How can a small protein grip a surface where nonpolar side chains lie among charged ones? It has to cover the former without stranding the latter away from water or a partner. That is the problem at this site on the PTS sugar transporter subunit IIB from Collinsella.

The target sequence: MIKLCRVDSRLVHGQTVFSWYPTLEANAILVVSDEYAASKERIQALRIAKPADAKLVVKSVEDSIVALNGSAVDKYELIVVAGNVHDACEVARACPKITSVNLGGARPLGDSVKELGPAVRLSQSDINEIKKAMADGIEFEVRQVASEKKRIVTSFDL

The starting minibinder, 64 residues long: GLPFDAEEVLAEVRKMSVEDTRLFTKDFFNAMEQTDDEMEFLLELVRIYYKKAGLEDVEEDDVN

All structures and outcomes here are computed, not measured, with each effect judged by comparing predicted interfaces. Initially, the binder lays its second and third helices against the target helix spanning Glu41 to Ala49. Each variant adds binder mutations to the baseline, the best design so far, and they carry forward only if it ranks higher.

What does Asn30Glu + Arg47Tyr do to the starting design?

Prediction: It is predicted to bind far worse. In binder helix 2, Glu30 keeps the old contacts and adds a hydrogen bond to the backbone of target Gly14. In helix 3, however, uncharged Tyr47 gives up a salt bridge to target Glu41. Either mutation could be responsible.

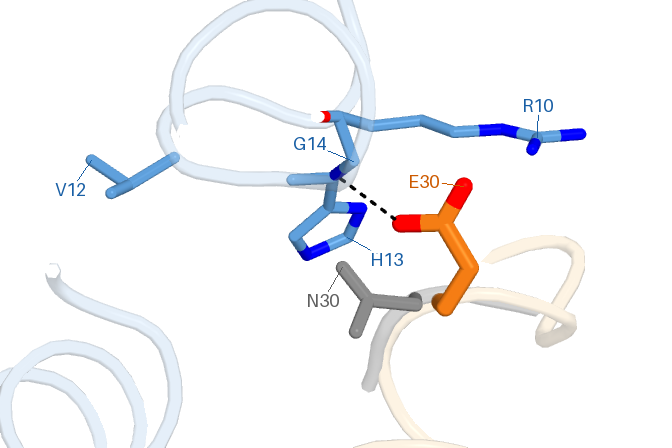
Asn30Glu is shown with the old side chain gray, the new one orange, and target Arg10, Val12, His13 and Gly14 blue. Here and below, any dashes link polar atoms that lie close in one sampled model; the text follows the consensus of the predictions, so the two can differ.

How does Thr25Ile + Val46Ala fare?

Prediction: The variant ranks far lower. Binder Ile25, in helix 2, rests on target Ile48 just as threonine does. In helix 3, Ala46 still meets target Ala45 but no longer reaches Gln44, so trimming valine's branches may loosen the fit.

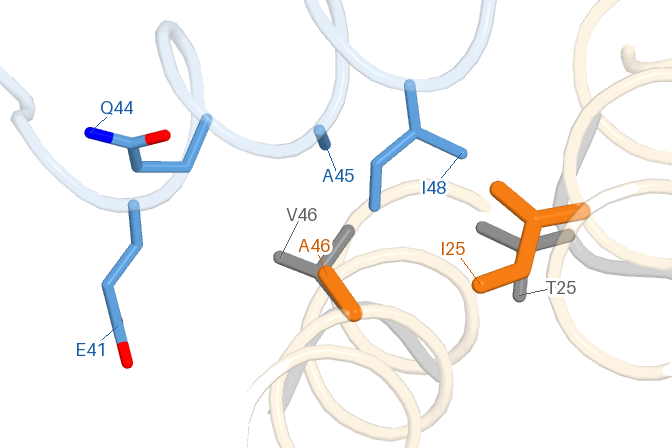
Val46Ala and Thr25Ile appear with target Glu41, Gln44, Ala45 and Ile48.

What follows from Phe29Trp + Met39Ser?

Prediction: Predicted binding is reduced. Binder Trp29, in helix 2, retains the packing against target Tyr36, Leu46 and Ala49 and adds hydrogen bonds, while Ser39, in helix 3, loses methionine's contacts with target Tyr36 and Arg42. The cost could lie in that loss or in accommodating a bulkier ring.

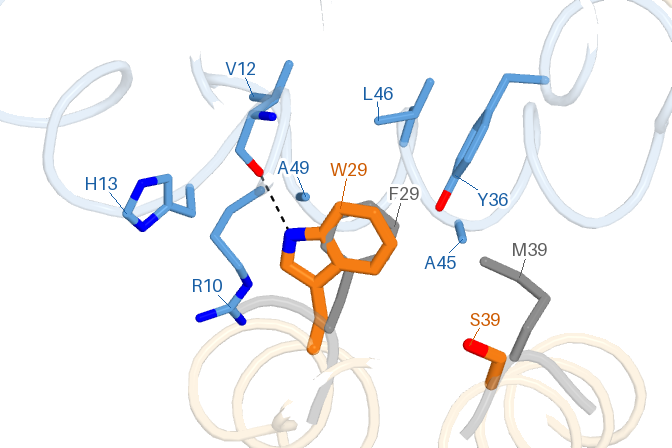
Phe29Trp and Met39Ser are drawn with target residues including Arg10, Tyr36, Leu46 and Ala49.

And what of Arg22Ser + Val46Lys?

Prediction: The pair is predicted to impair binding severely, and no reliable bound arrangement emerges. Binder Arg22, in helix 2, only grazes target Ile48 in the baseline, whereas Val46 sits against target Gln44 and Ala45. A long, charged lysine probably fits that space poorly.

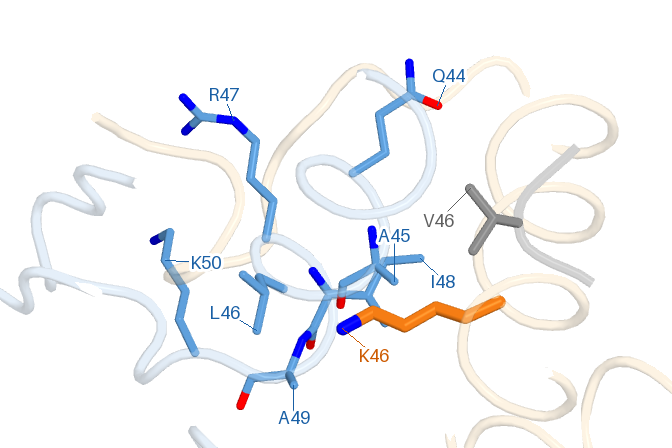
Val46Lys is overlaid on the earlier pose, beside target Gln44 through Lys50.

Where does Leu43Asn + Glu60Gln rank?

Prediction: It ranks much lower. In binder helix 3, the smaller, polar Asn43 touches target Glu41 but lacks leucine's contact with target Arg42. In the binder's tail, Gln60 stays against target Arg47 without a complementary charge. Both packing and electrostatic attraction may suffer.

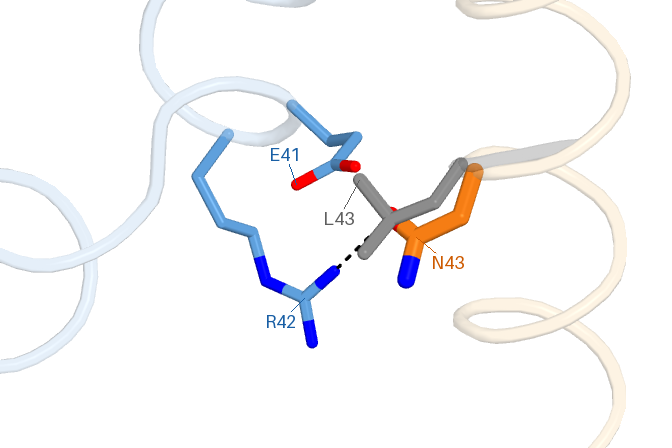
Leu43Asn is seen with target Glu41 and Arg42.

What happens with Phe29Ser + Asn30Val?

Prediction: Predicted binding is sharply reduced. Binder Val30 finds nonpolar partners in target Phe18 and Ala49, but Ser29 cannot reach target Tyr36 and Leu46 as the ring does. The gain at one position apparently fails to offset the gap next door.

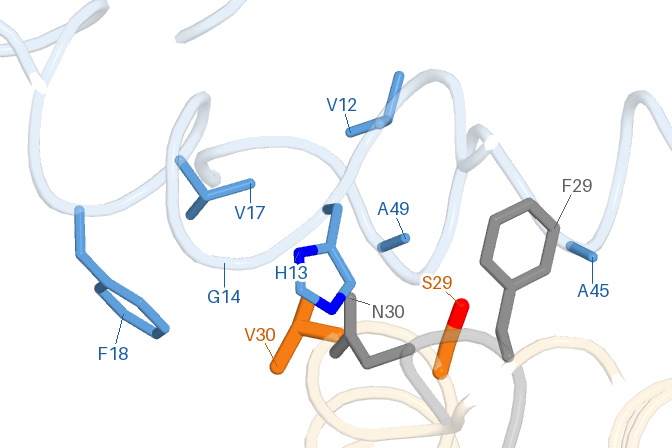
Asn30Val and Phe29Ser appear among target residues including His13, Gly14, Phe18 and Ala49.

How does Phe29Tyr + Asn30Phe compare?

Prediction: This variant is predicted to bind better and becomes the baseline. Binder Tyr29 keeps a ring against target Leu46 and Ala49 while hydrogen bonding to the backbone of target Arg10 and Val12. Binder Phe30 spreads over target His13, Gly14, Val17, Phe18 and Ala49, a largely nonpolar patch that asparagine mostly misses. Both changes plausibly help, though their shares cannot be separated.

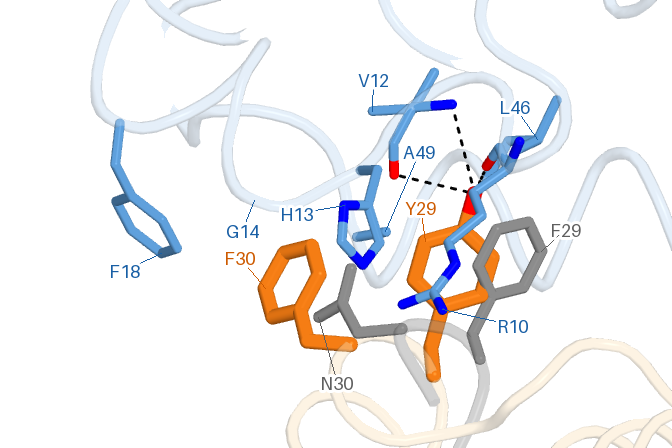
Phe29Tyr and Asn30Phe are shown with target residues including Arg10, Val12, Phe18 and Leu46.

What does Leu43Arg + Glu60Gln do to this new baseline?

Prediction: It is predicted to impair binding greatly. Binder Arg43 loses contact with target Arg42, perhaps through repulsion, and Gln60 forfeits glutamate's salt bridge to target Arg47. Because Glu60Gln accompanies this leucine replacement too, the leucine's own contribution remains uncertain.

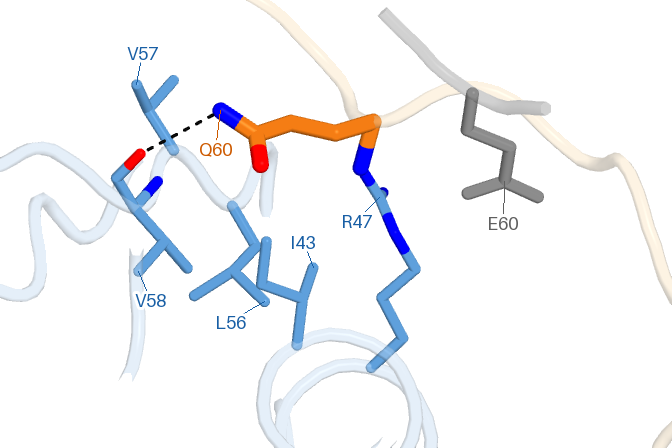
Glu60Gln is drawn with target Ile43, Arg47, Leu56, Val57 and Val58.

What is the effect of Lys26Tyr + Tyr29Ala?

Prediction: The design ranks far lower. In binder helix 2, Tyr26 adds contact with target Ala49, but Ala29 surrenders tyrosine's packing and hydrogen bonds. Binder Phe30 also loses target Val17, Phe18 and Ala49, suggesting that the ring at 29 helps seat its neighbor.

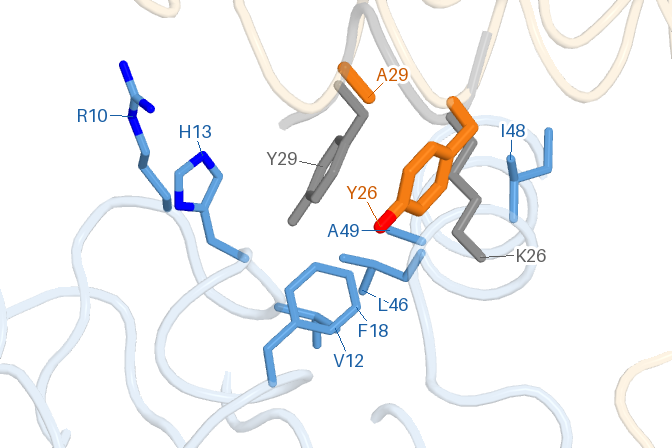
Tyr29Ala and Lys26Tyr appear with target residues including Val12, Leu46, Ile48 and Ala49.

How do the loop mutations Gln34Asp + Val63Ile fare?

Prediction: Predicted binding is improved, and both join the baseline. Binder Val63 merely brushes target Lys55, whereas Ile63 settles among target Leu30, Val57, Ala72, Val73 and Tyr76. Binder Asp34 drops glutamine's contact with target Arg10, and salt bridges from binder Glu33 and Glu60 disappear. Anchoring the tail in a hydrophobic patch seems the likeliest benefit, although it is not tested alone.

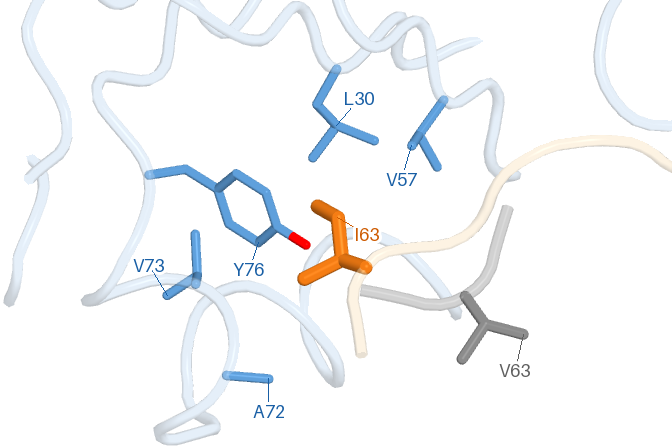
Val63Ile is shown with target Leu30, Val57, Ala72, Val73 and Tyr76, the old binder overlaid on the new pose.

What comes of Glu44Asp + Glu56Asp?

Prediction: Predicted binding is essentially unchanged, so the baseline stays. Both mutations shorten a side chain while preserving its charge. Binder position 44, in helix 3, has no lasting target contact either way, and loop position 56 still bonds to target Lys40 through its own backbone.

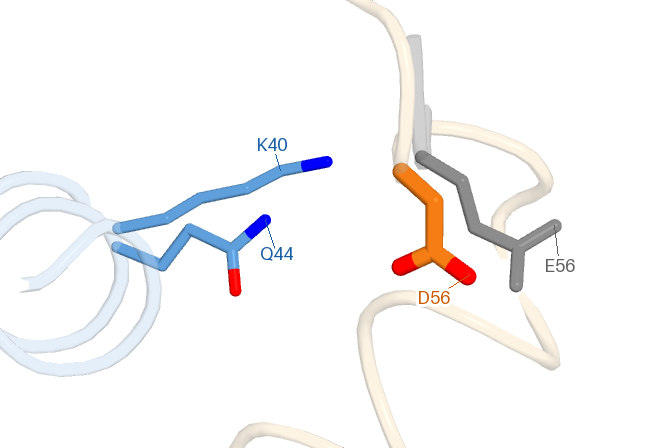
Glu56Asp is seen beside target Lys40 and Gln44.

Where does Arg22Val + Arg47Val land?

Prediction: It ranks about level and is not kept. Binder Val22 gains packing against target Ile48, while Val47 loses the salt bridge to target Glu41. These effects may cancel, or the bridge may be worth little, as is common for ion pairs exposed to water.

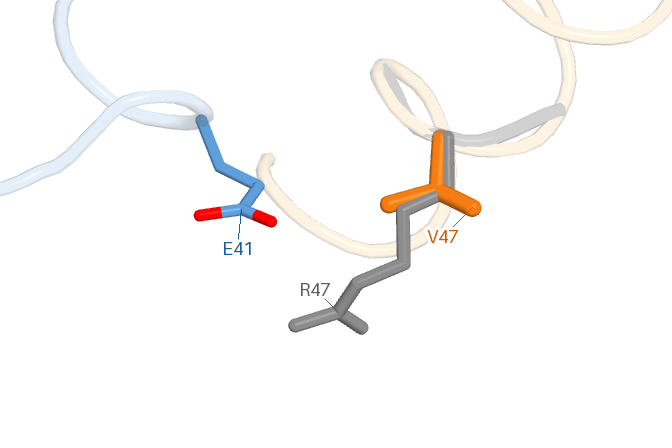
Binder Arg47Val is drawn with target Glu41.

What about Val46Lys + Tyr50His, both in helix 3?

Prediction: The variant is predicted to bind much worse and cannot be placed on the target with confidence. In the baseline, binder Val46 and Tyr50 together cover target Gln44, Ala45 and Ile48. Lysine at 46 now gives this result with two different partners, strengthening the suspicion against it.

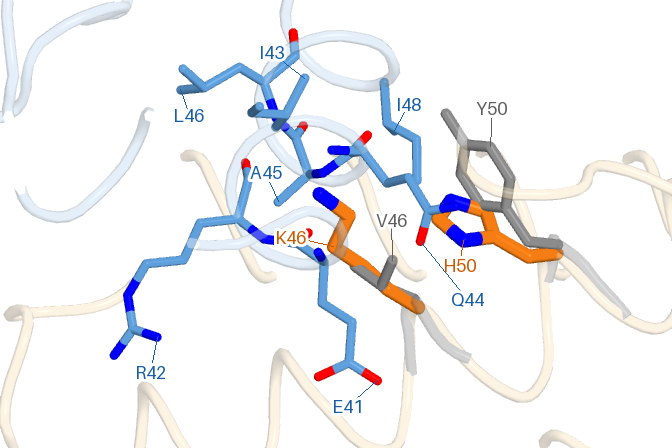
Val46Lys and Tyr50His are superimposed on the earlier pose, with target residues including Gln44, Ala45 and Ile48.

How does the design respond to Tyr29Asn + Glu60Arg?

Prediction: Predicted binding is greatly reduced. Binder Asn29 holds on to a main-chain hydrogen bond with target Arg10 but loses the packing against target Val12, Leu46 and Ala49. Binder Arg60 adds a bond to the backbone of target Ala37, which seems a poor exchange for the ring.

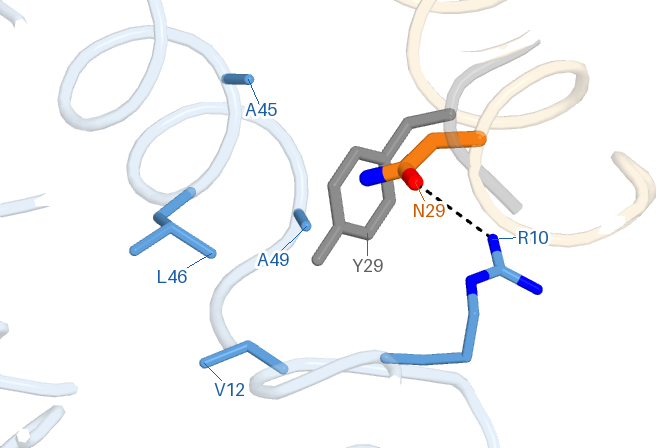
Tyr29Asn appears with target Arg10, Val12, Ala45, Leu46 and Ala49.

What does Tyr29Asp + Ile63Met bring?

Prediction: It ranks far lower. Binder Asp29 forms a salt bridge with target Arg10, yet tyrosine's packing vanishes and binder Phe30 loses part of its patch. In the tail, Met63 keeps target Val57 and Val73 but trades Leu30, Ala72 and Tyr76 for Leu78. A new ion pair apparently cannot replace the lost nonpolar fit.

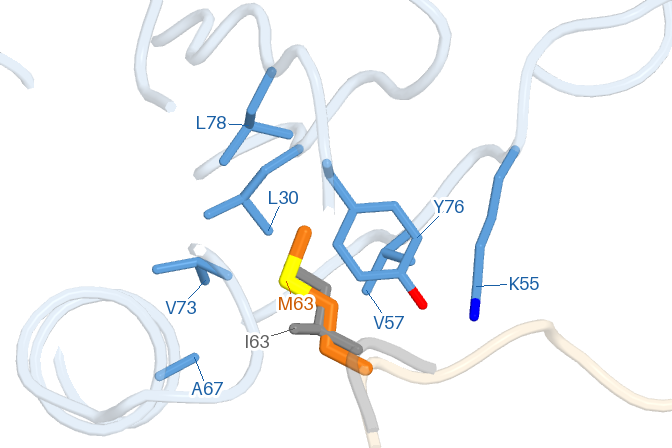
Ile63Met is shown among target residues including Leu30, Val57, Val73, Tyr76 and Leu78.

And how does Tyr29Val + Asp57Arg turn out?

Prediction: It is predicted to bind far worse. Of tyrosine's partners, binder Val29 reaches only target Ala49, suggesting that hydrophobicity without size is insufficient. Binder loop position 57 has no stable contact before or after, though its charge reversal could still matter.

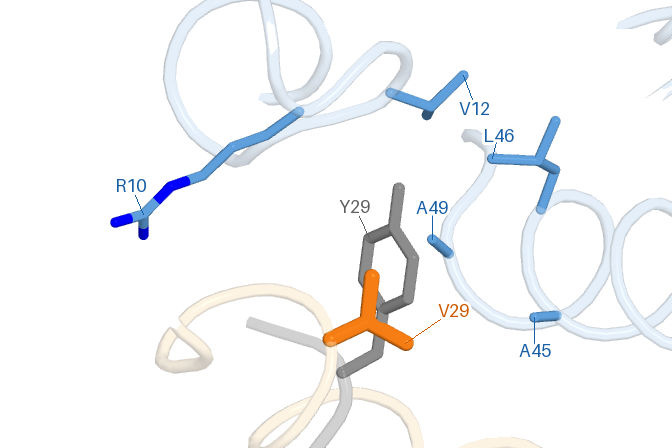
Tyr29Val is drawn with target Arg10, Val12, Ala45, Leu46 and Ala49.

What results from Tyr50Ser + Glu60Ser?

Prediction: Predicted binding is about the same, and the baseline stands. Binder Ser50 gives up most of tyrosine's contact with target Gln44 and Ile48. Meanwhile, binder Ser60 shifts from target Ile43 to Val57 and Val58, and binder Asp61 pairs backbone to backbone with target Leu56. Closer contact with this strand may compensate for the missing ring.

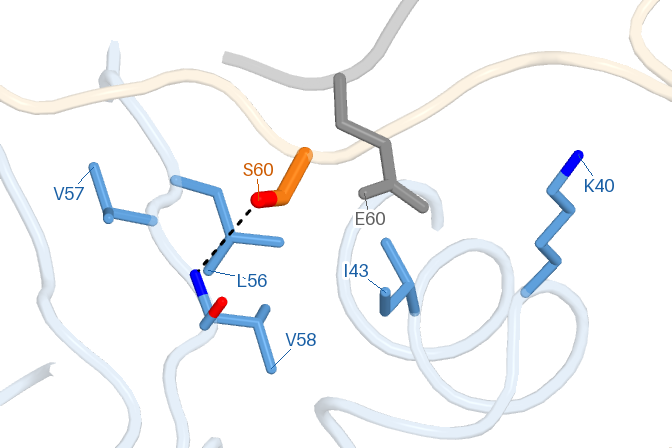
Glu60Ser appears with target Lys40, Ile43, Leu56, Val57 and Val58.

How does Lys26Ile + Glu56Arg compare with the baseline?

Prediction: The pair is predicted to impair binding strongly. Binder Ile26 lies against target Ile48 as lysine does, but Arg56 loses the backbone hydrogen bond to target Lys40. Repulsion between the two positive side chains may displace the loop, although a cost at position 26 cannot be excluded.

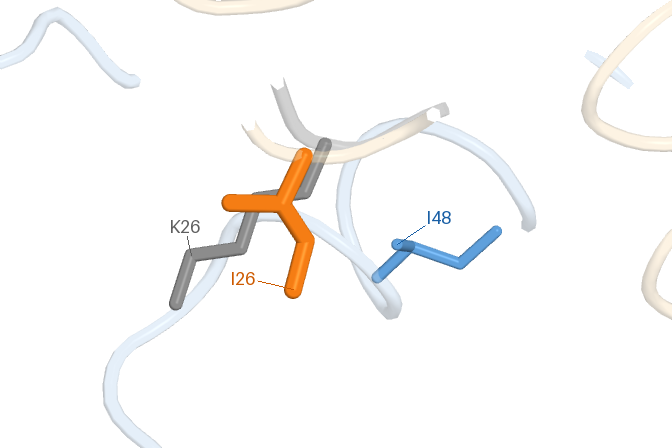
Lys26Ile is seen with target Ile48.

What happens with Arg22Leu + Met39Asp?

Prediction: The variant ranks roughly even and is not adopted. Binder Leu22 leans on target Ile48, and Asp39 forms a salt bridge with target Arg42. However, binder Tyr29 loses its contacts with target Arg10 and Leu46 while picking up His13 and Ala45, a shift that may offset the gains.

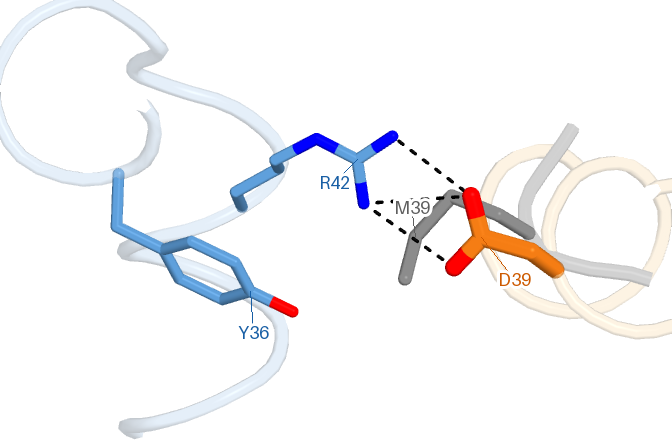
Met39Asp is drawn with target Tyr36 and Arg42.

The best design overall carries Phe29Tyr + Asn30Phe + Gln34Asp + Val63Ile. It is predicted to bind far better than the start, with a confidently modelled interface.

Its sequence: GLPFDAEEVLAEVRKMSVEDTRLFTKDFYFAMEDTDDEMEFLLELVRIYYKKAGLEDVEEDDIN

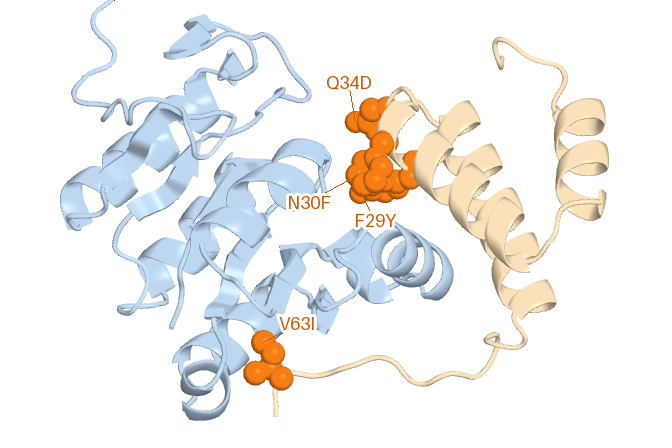
The final complex has the target in pale blue and the binder in pale orange, with side chains that differ from the start as orange spheres.

For this target, the predictions favor adjacent aromatic residues in binder helix 2: tyrosine at 29, combining nonpolar packing with hydrogen bonds to the target backbone, and phenylalanine at 30, covering the patch around target Val17 and Phe18. In binder helix 3 they favor compact, nonpolar Val46 and probably Leu43. In the binder's tail they favor isoleucine at 63, against target Leu30, Val57 and Val73, and an acidic residue at 56, near target Lys40.

Because the mutations come in pairs, these assignments are inferences. Binder positions 22, 39, 44, 47, 50 and 60 accept some replacements in the combinations tried. The predictions argue against removing the ring at 29, placing lysine or alanine at 46, making 43 polar or reversing the charge at 56, and against trading well-fitted nonpolar contact at 29 for an extra salt bridge.